# Working through a nanobody's grip on a DUF732 protein

The starting design is a nanobody that rests all three of its binding loops, the CDRs, against helices and loops of a DUF732 domain-containing protein from Mycobacteriaceae. Every structure and every shift in binding described here is computed, and none is measured.

The target sequence: MSWVARFTAPLAAGCVPAVALVGAWITPATAHADDSSFMKYLNSHGYTARYADDEPISEPSVRALGHMICENLRVGRSVAVQAPNYPAWPQFILIAEAAQHELCPGV

The starting nanobody: QVQLVESGGGLVQPRGSLRLSCAASGFDFPIFRQSWYRQAPGKEREMVSTIDGLTGETNYSDSVKGRFTISRDNAKNTVYLHMNSLKPEDTAVYYCNAKNFSLSPWGQGTQVTVSS

The two are predicted to dock like this:
């Protein structure tokens, strides 16, 4: 008699319908990335992004820059087109790499 | 040529209003942050207000908070400082700064004088 009760807990409606409804396309993480993984990538690769006057760039500004880079890449604007002097800006190179890895991996 | 051109300064009565403009031209990369600073005679240059060109976030010094408003016209690459409830202590040369990874130029300044 108690044997049937143990099997009914895994069948609580949430397993099958939730899997079908929550498929990869609905998950908040999405197939491409999130801002947290982008910042973690930057921090693990020596992020020190600063303005020309050596003030640090805020994290919200860096995230916004990463998303702007991705939007330009999606419309065919390469990193070189986005920043013609980018070889002189190693922190921009790092931010663009992080964006391509963590925000828009399909571009 | 990279240029920042301030305008809109002048002589104004206490409790009066002014609008300063800073037009940016010649940048070869987006401007990340635009700022207003001021310097009164014999004092150090101090921050008045900033606007983040990427997020739109604004900041103000305590001395101007609630009286001054910074805004930006992206199409014109121009930032404004709307100054209300002006006081004699707001008398200064006001400077515009704009910056990205490679450039942080300053304008030549515009004089604001609030009569006492």
């Amino acid at each position: 008699m108690s044997w049937v009760a143990r099997f009914t807990a895994p069948l609580a409606a949430g397993c099958v319908p939730a899997v079908a409804l929550v498929g990869a396309w609905i998950t908040p993480a999405t197939a491409h990335a999130d801002d947290s993984s982008f910042m973690k990538y930057l921090n693990s690769h020596g992020y020190t992004a600063r303005y020309a006057d050596d003030e640090p760039i805020s994290e919200p500004s860096v995230r916004a820059l990463g998303h702007m880079i991705c939007e330009n890449l999606r419309v065919g604007r390469s990193v070189a087109v986005q920043a013609p002097n980018y070889p002189a800006w190693p922190q921009f190179i790092l931010i663009a790499e992080a964006a391509q890895h963590e925000l828009c991996p399909g571009v | 040529q990279v240029q920042l051109v301030e305008s809109g300064g002048g002589l104004v009565q206490p409790r009066g209003s002014l609008r300063l403009s800073c037009a940016a031209s010649g940048f070869d990369f987006p401007i990340f942050r635009q700022s207003w600073y001021r310097q009164a005679p014999g004092k150090e240059r101090e921050m008045v207000s900033t606007i983040d060109g990427l997020t739109g976030e604004t900041n103000y010094s305590d001395s101007v908070k609630g009286r001054f408003t910074i805004s930006r016209d992206n199409a014109k690459n121009t930032v404004y400082l709307h100054m209300n409830s002006l006081k004699p202590e707001d008398t200064a040369v006001y400077y515009c700064n704009a910056k990205n990874f490679s450039l942080s130029p300053w304008g030549q300044g515009t004089q604001v004088t609030v009569s006492s």

Residues are numbered straight along each chain, without an antibody numbering scheme. In CDR1, Phe29 and Phe32 lie on largely hydrophobic target surface, and Arg33 pairs with the target's Glu55. In CDR2, Asp52 hydrogen bonds to the target's Ser61, with Leu54 and Thr55 packed alongside. In CDR3, Lys99 meets an acidic target loop, and Phe101 nestles among mostly nonpolar side chains.

Each mutant makes one change to the incumbent, the best nanobody so far, and is compared with it.

1. True or false: the Leu103→Asp mutant is predicted to bind less tightly than the incumbent. False; binding comes out roughly equal. This CDR3 leucine only grazes the target's Ala52, and aspartate does the same. A position so far toward the rim can probably leave a charge out in water at little cost. The starting design stays.

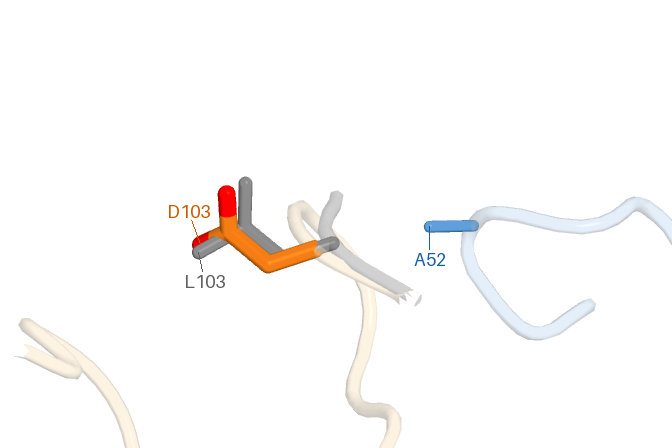
Leu103→Asp near the target's Ala52, with the old binder laid onto the new pose; in close-ups the old side chain is gray, the new one orange and target residues blue. These views use one predicted model apiece and draw its polar contacts as dashes; the discussion ignores those that don't recur across predictions.

2. Does Lys99→Tyr make the modelled nanobody stickier? No, far less sticky. In CDR3, the lysine lies against the target's Tyr51 and Asp53 and forms salt bridges with its Asp53 and Glu55. The mutant has no reliable placement on the target. A neutral ring presumably cannot replace a flexible, positively charged chain beside those acids, and lysine stays.

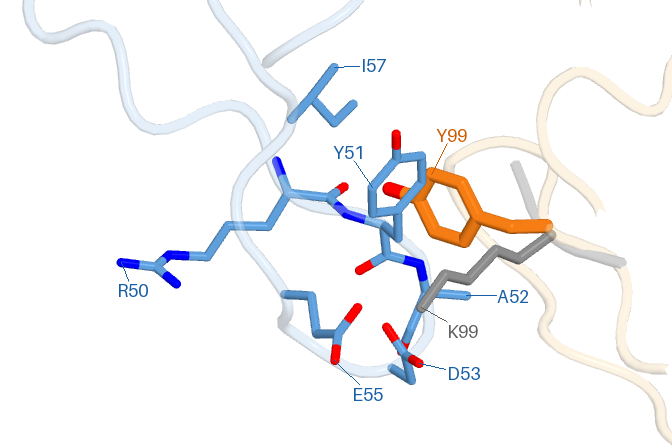
Lys99→Tyr laid onto the earlier pose, with the target's Tyr51, Asp53 and Glu55.

3. Suppose the claim is that Ser102→Thr gives a better predicted binder. Agree or disagree? Disagree; it's about equal. Both side chains rest against the target's Trp89 from CDR3. Threonine keeps the hydroxyl and adds a methyl group that seems to be tolerated without earning anything, so serine remains.

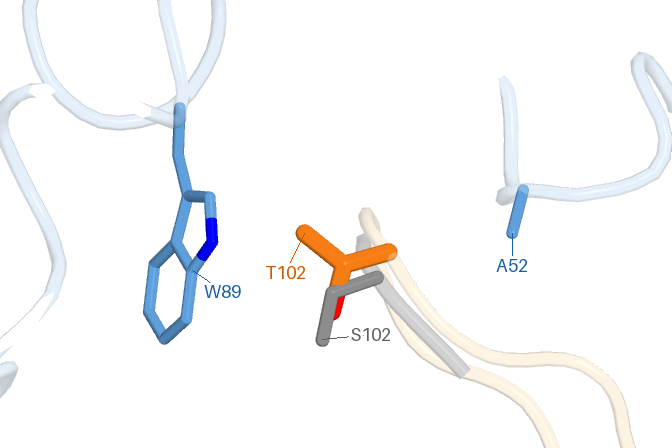
Ser102→Thr beside the target's Ala52 and Trp89.

4. True or false: Asn100→Phe weakens predicted binding. True, the mutant binds less tightly. The backbone of this CDR3 asparagine hydrogen bonds to the backbone of the target's Ala52. Phenylalanine merely brushes the target's Tyr51, and the backbone bond passes to the nanobody's Phe101. Lys99 also loses its bridge to the target's Glu55, and Ser102 leaves the target's Trp89. The ring appears to push the loop out of register, and it is not kept.

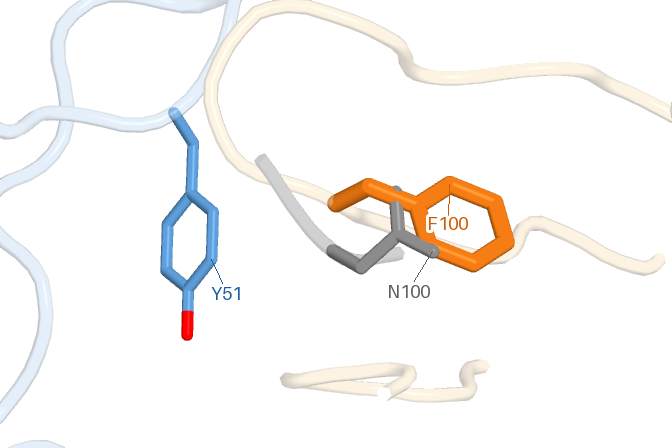
Asn100→Phe next to the target's Tyr51.

5. Is the nanobody expected to be stickier with Ser102→Pro? No, much less sticky. Serine leans on the target's Trp89, whereas the proline mutant finds no convincing pose. Since threonine fits here, the likely trouble is the backbone: proline restricts its angles and removes an amide hydrogen. The incumbent holds.

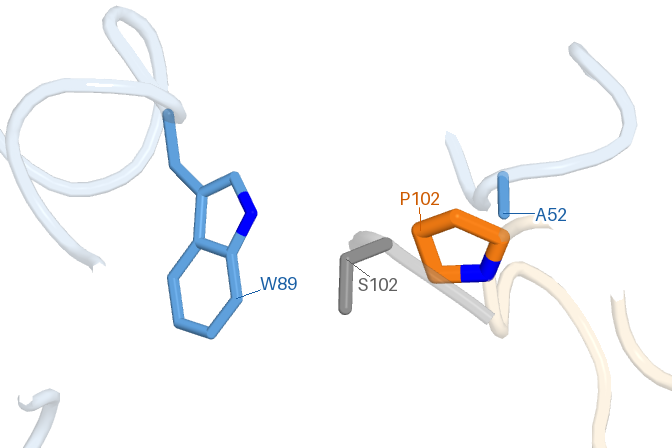
Ser102→Pro laid onto the earlier pose, with the target's Ala52 and Trp89.

6. Would you agree that Leu103→Phe makes a better binder in the model? Disagree; the two are about level. The ring skims the target's Ala52 just as leucine does. Nearby, Phe101 loses the target's Ile95 and Ser102 loses its Trp89, without evident cost. With both an acid and an aromatic making little difference, position 103 seems to contribute little. Leucine stays.

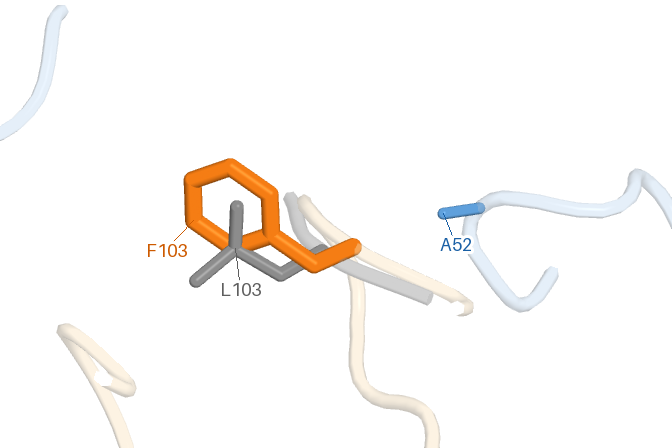
Leu103→Phe near the target's Ala52.

7. True or false: the Leu54→Arg mutant has a weaker computed hold on the target. True, and by a wide margin. From CDR2, leucine packs against Ser61 on a target helix, and with arginine the complex cannot be placed with confidence. A long, charged side chain may simply be a poor fit where a compact hydrophobic one sits. It is dropped.

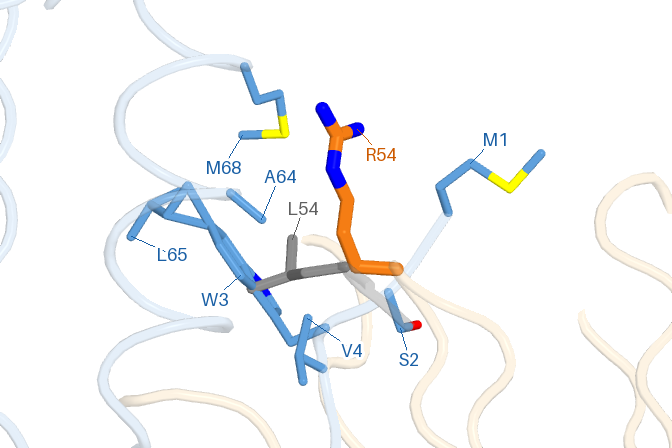
Leu54→Arg with target residues including Trp3, Ala64, Leu65 and Met68.

8. Does Thr55→Trp make for a stickier nanobody, as predicted? No, a far less sticky one. This CDR2 threonine sits against the target's Pro60, and the mutant yields no dependable pose. Tryptophan can stack well on proline, but there is probably no room for it so close to the helix. Threonine remains.

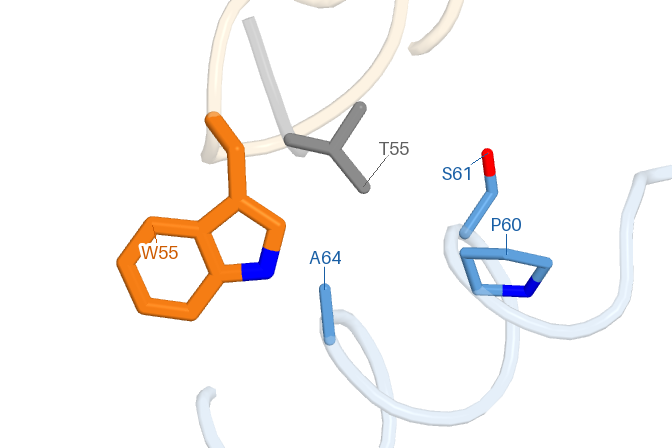
Thr55→Trp laid onto the earlier pose, with the target's Pro60, Ser61 and Ala64.

9. The claim this time is that Arg33→Ile improves predicted binding. Agree or disagree? Disagree; it's much the same. Isoleucine preserves the CDR1 arginine's packing on the target's Tyr51 but gives up the salt bridge to its Glu55. Lys99 loses its own bridge to that glutamate, and Phe32 comes off the target's Ile57. Pairing with Glu55 therefore looks dispensable, though with no gain the incumbent keeps arginine.

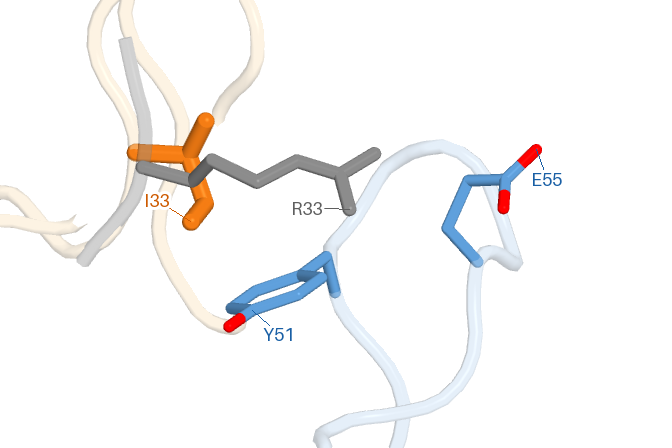
Arg33→Ile beside the target's Tyr51 and Glu55.

10. True or false: Phe101→Tyr loosens the modelled grip. False; the mutant binds more tightly, and it becomes the incumbent. Phenylalanine packs among the target's Ile57, Leu65, Gln91, Phe92 and Ile95. With tyrosine the pose shifts, and the ring lies on the target's Pro84, Pro87 and Trp89, with a hydrogen bond to the Pro87 backbone. The nanobody's Phe32 trades the target's Leu65 for Trp89, while Ser102 leaves Trp89 and Phe29 leaves the target's Ala83. Aromatic rings suit proline's flat face, and the added hydrogen bond plausibly secures this arrangement.

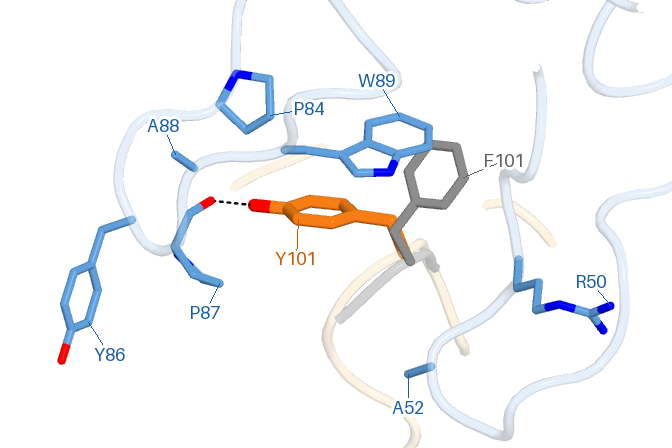
Phe101→Tyr with the target's Pro84, Pro87 and Trp89, the old binder laid onto the new pose.

11. Does Pro30→Arg raise the predicted stickiness? Yes, this mutant is stickier and takes over as incumbent, carrying Tyr101 with it. The CDR1 proline hardly reaches the target's Met68, while arginine packs against it. No salt bridge appears, so the benefit may come from the long aliphatic stem meeting methionine, or from freeing the loop of proline's constraint.

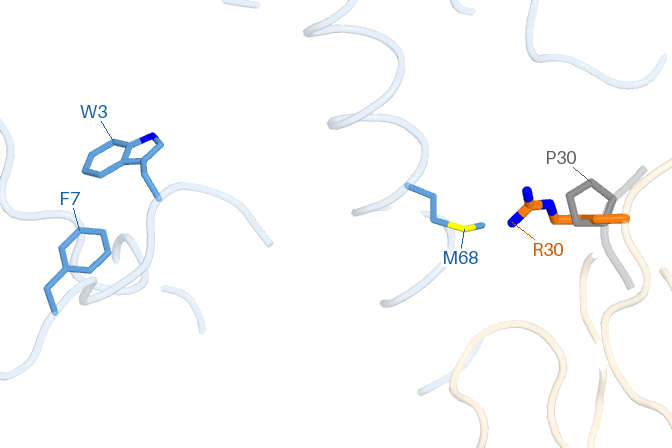
Pro30→Arg with the target's Trp3, Phe7 and Met68.

12. Agree or disagree: Lys99→Asn is a better binder by prediction? Disagree; it is far worse. Lysine's packing on the target's Tyr51 and its bridges to the target's Asp53 and Glu55 give way to a complex with no settled pose. Asparagine is polar but short and uncharged, which suggests that polarity alone won't do. Lysine stays.

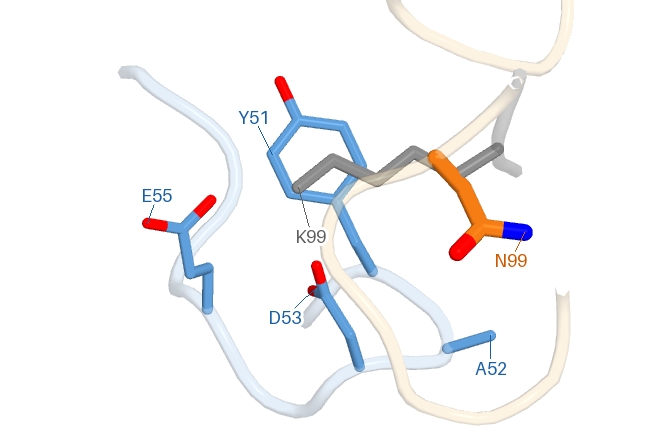
Lys99→Asn laid onto the earlier pose, with the target's Tyr51, Asp53 and Glu55.

13. True or false: the Phe29→Leu mutant is expected to bind less tightly. True, much less. In the incumbent, this CDR1 ring rests on the target's Pro84 and Phe92, but leucine makes no lasting contact. Arg30, Phe32 and Tyr101 also lose the target's Met68, Ile57 and Pro84, respectively. The ring's reach and flat shape seem to support its neighbors too, and it is retained.

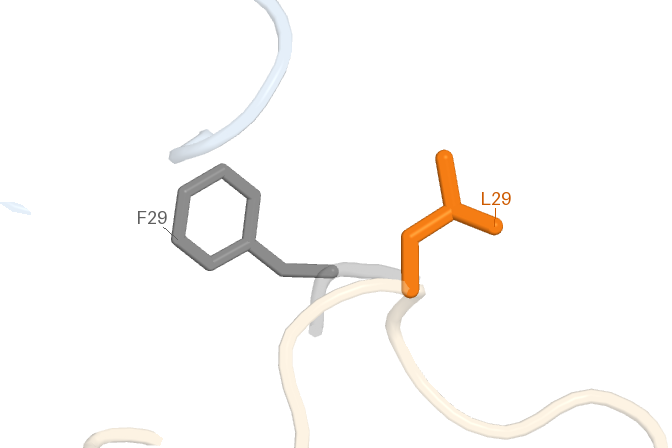
Phe29→Leu, with the old binder laid onto the new pose and no target residue close enough to draw.

14. Does Phe29→Asn give a stickier nanobody in the model? No, it is far less sticky. Instead of packing on the target's Pro84 and Phe92, asparagine just grazes its Asn85 and Pro87. Phe32 picks up the target's Tyr86, but Tyr101 loses both target prolines and Ser102 loses the target's Pro87. Like leucine, asparagine apparently cannot fill the ring's place. The incumbent is unchanged.

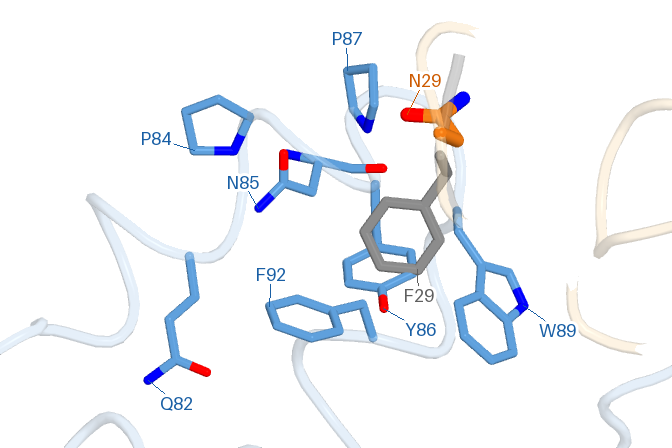
Phe29→Asn among the target's Pro84, Asn85, Pro87 and Phe92.

15. Someone claims that Leu54→Phe strengthens computed binding. Agree or disagree? Disagree; it binds worse. Leucine now touches the target's Ser61 and Met68, and phenylalanine swaps Met68 for the target's Leu65. Farther off, Phe29 loses the target's Pro84 and Phe92, and Tyr101 trades Pro84 for the target's Tyr86. Taken with arginine, this suggests that larger side chains here unseat the nanobody. Leucine remains.

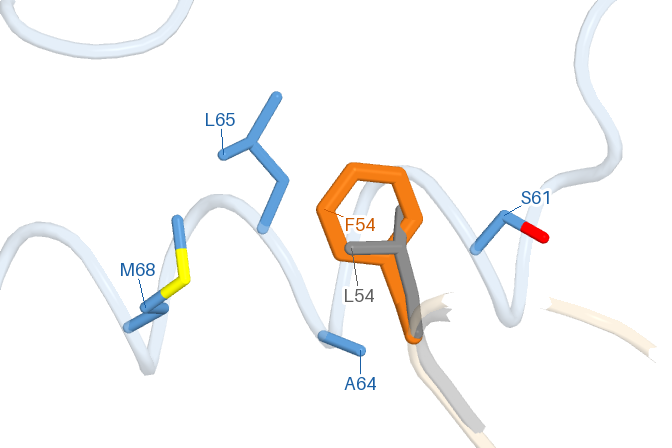
Leu54→Phe against the target's Ser61, Ala64, Leu65 and Met68.

16. True or false: Tyr101→Leu lowers predicted affinity. True, it binds less tightly. Leucine packs on the target's Tyr86, Trp89 and Phe92, with a backbone hydrogen bond to Tyr86, but lacks tyrosine's contacts with the target's Pro84 and Pro87. Phe29 moves from Pro84 to the target's Met68, Gln82 and Ala83, and Phe32 loses the target's Ile57 and Trp89. The new contacts apparently do not make up for a ring hydrogen bonded among the prolines, so tyrosine stays.

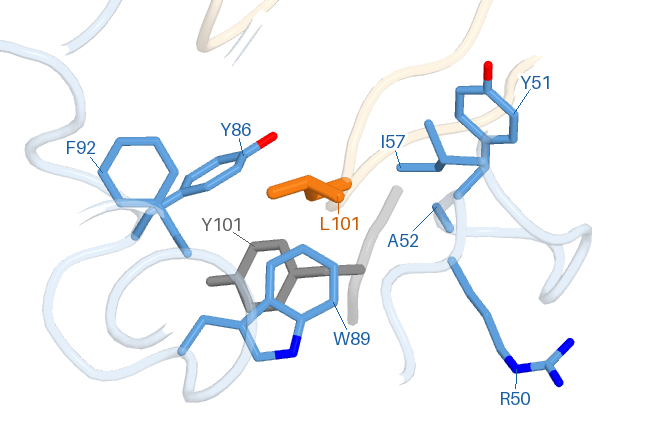
Tyr101→Leu with target residues including Tyr86, Trp89 and Phe92.

17. Is Lys99→Val predicted to make the nanobody stickier? No, far less so, and it is set aside. Valine can neither match lysine's reach along the target's Tyr51 nor pair with its Asp53 and Glu55, and no credible pose emerges. Aromatic, polar and aliphatic replacements have all fared alike, pointing to a need for a long, positive side chain.

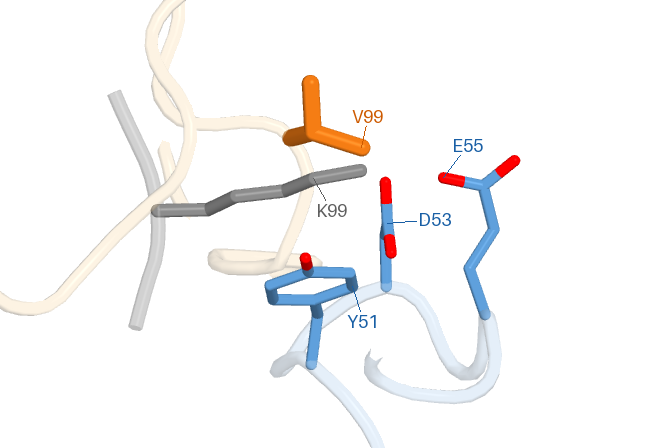
Lys99→Val laid onto the earlier pose, with the target's Tyr51, Asp53 and Glu55.

18. With Tyr101 and Arg30 in place, would you agree that Asn100→Phe makes a better modelled binder? Disagree; it binds far worse. The ring now packs on the target's Tyr86 and Trp89, and the backbone bond to the target's Ala52 again slips to the next nanobody residue. Ile31 gains the target's Tyr86 and Tyr101 its Ala88, but Phe29 loses the target's Pro84 and Phe92, and Phe32 its Tyr51. The shifted register seems to cost more than the new packing returns, and asparagine stays.

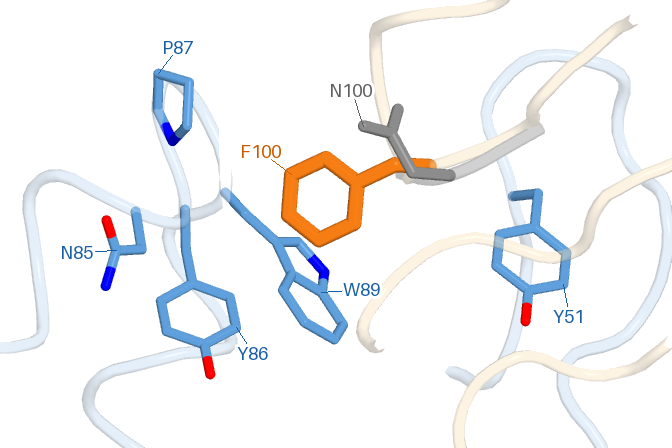
Asn100→Phe with the target's Tyr51, Tyr86, Pro87 and Trp89.

The best design overall carries Phe101→Tyr and Pro30→Arg. It is predicted to bind far better than the starting nanobody, with a confidently modelled interface.

Its sequence: QVQLVESGGGLVQPRGSLRLSCAASGFDFRIFRQSWYRQAPGKEREMVSTIDGLTGETNYSDSVKGRFTISRDNAKNTVYLHMNSLKPEDTAVYYCNAKNYSLSPWGQGTQVTVSS

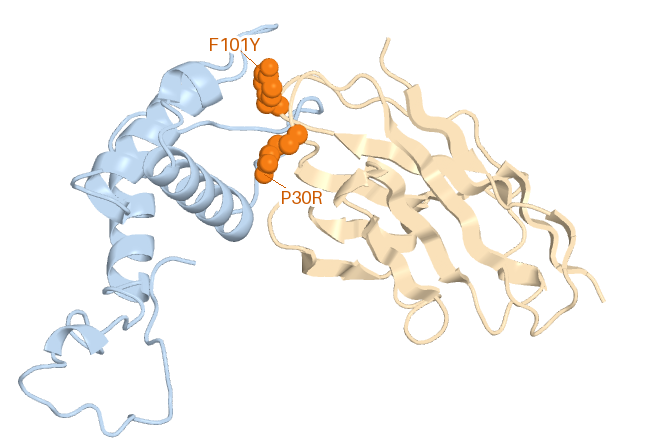
The final complex, with the target pale blue, the nanobody pale orange and the side chains that differ from the start as orange spheres.

So what does this target want? The predictions favor aromatic rings on its proline-rich surface: the nanobody's Phe29 on the target's Pro84 and Phe92, and Tyr101 on the target's Pro84, Pro87 and Trp89, with a hydrogen bond to the backbone. They favor Lys99 at the acidic loop, where the target's Asp53 probably matters more than its Glu55, and Asn100 holding the backbone in register with the target's Ala52. Along the target's helix, they favor Arg30 reaching Met68, with the modestly sized Leu54 and Thr55 beside Ser61 and Pro60. The nanobody's Phe32 and Asp52 also make contact but go untested.

There is predicted latitude at nanobody positions 33 and 103, and for threonine at 102, at least in the starting pose. The changes to avoid, on these computed results, are removing the ring at 29 or 101, replacing the lysine at 99, adding bulk at 54, 55 or 100, and putting proline at 102.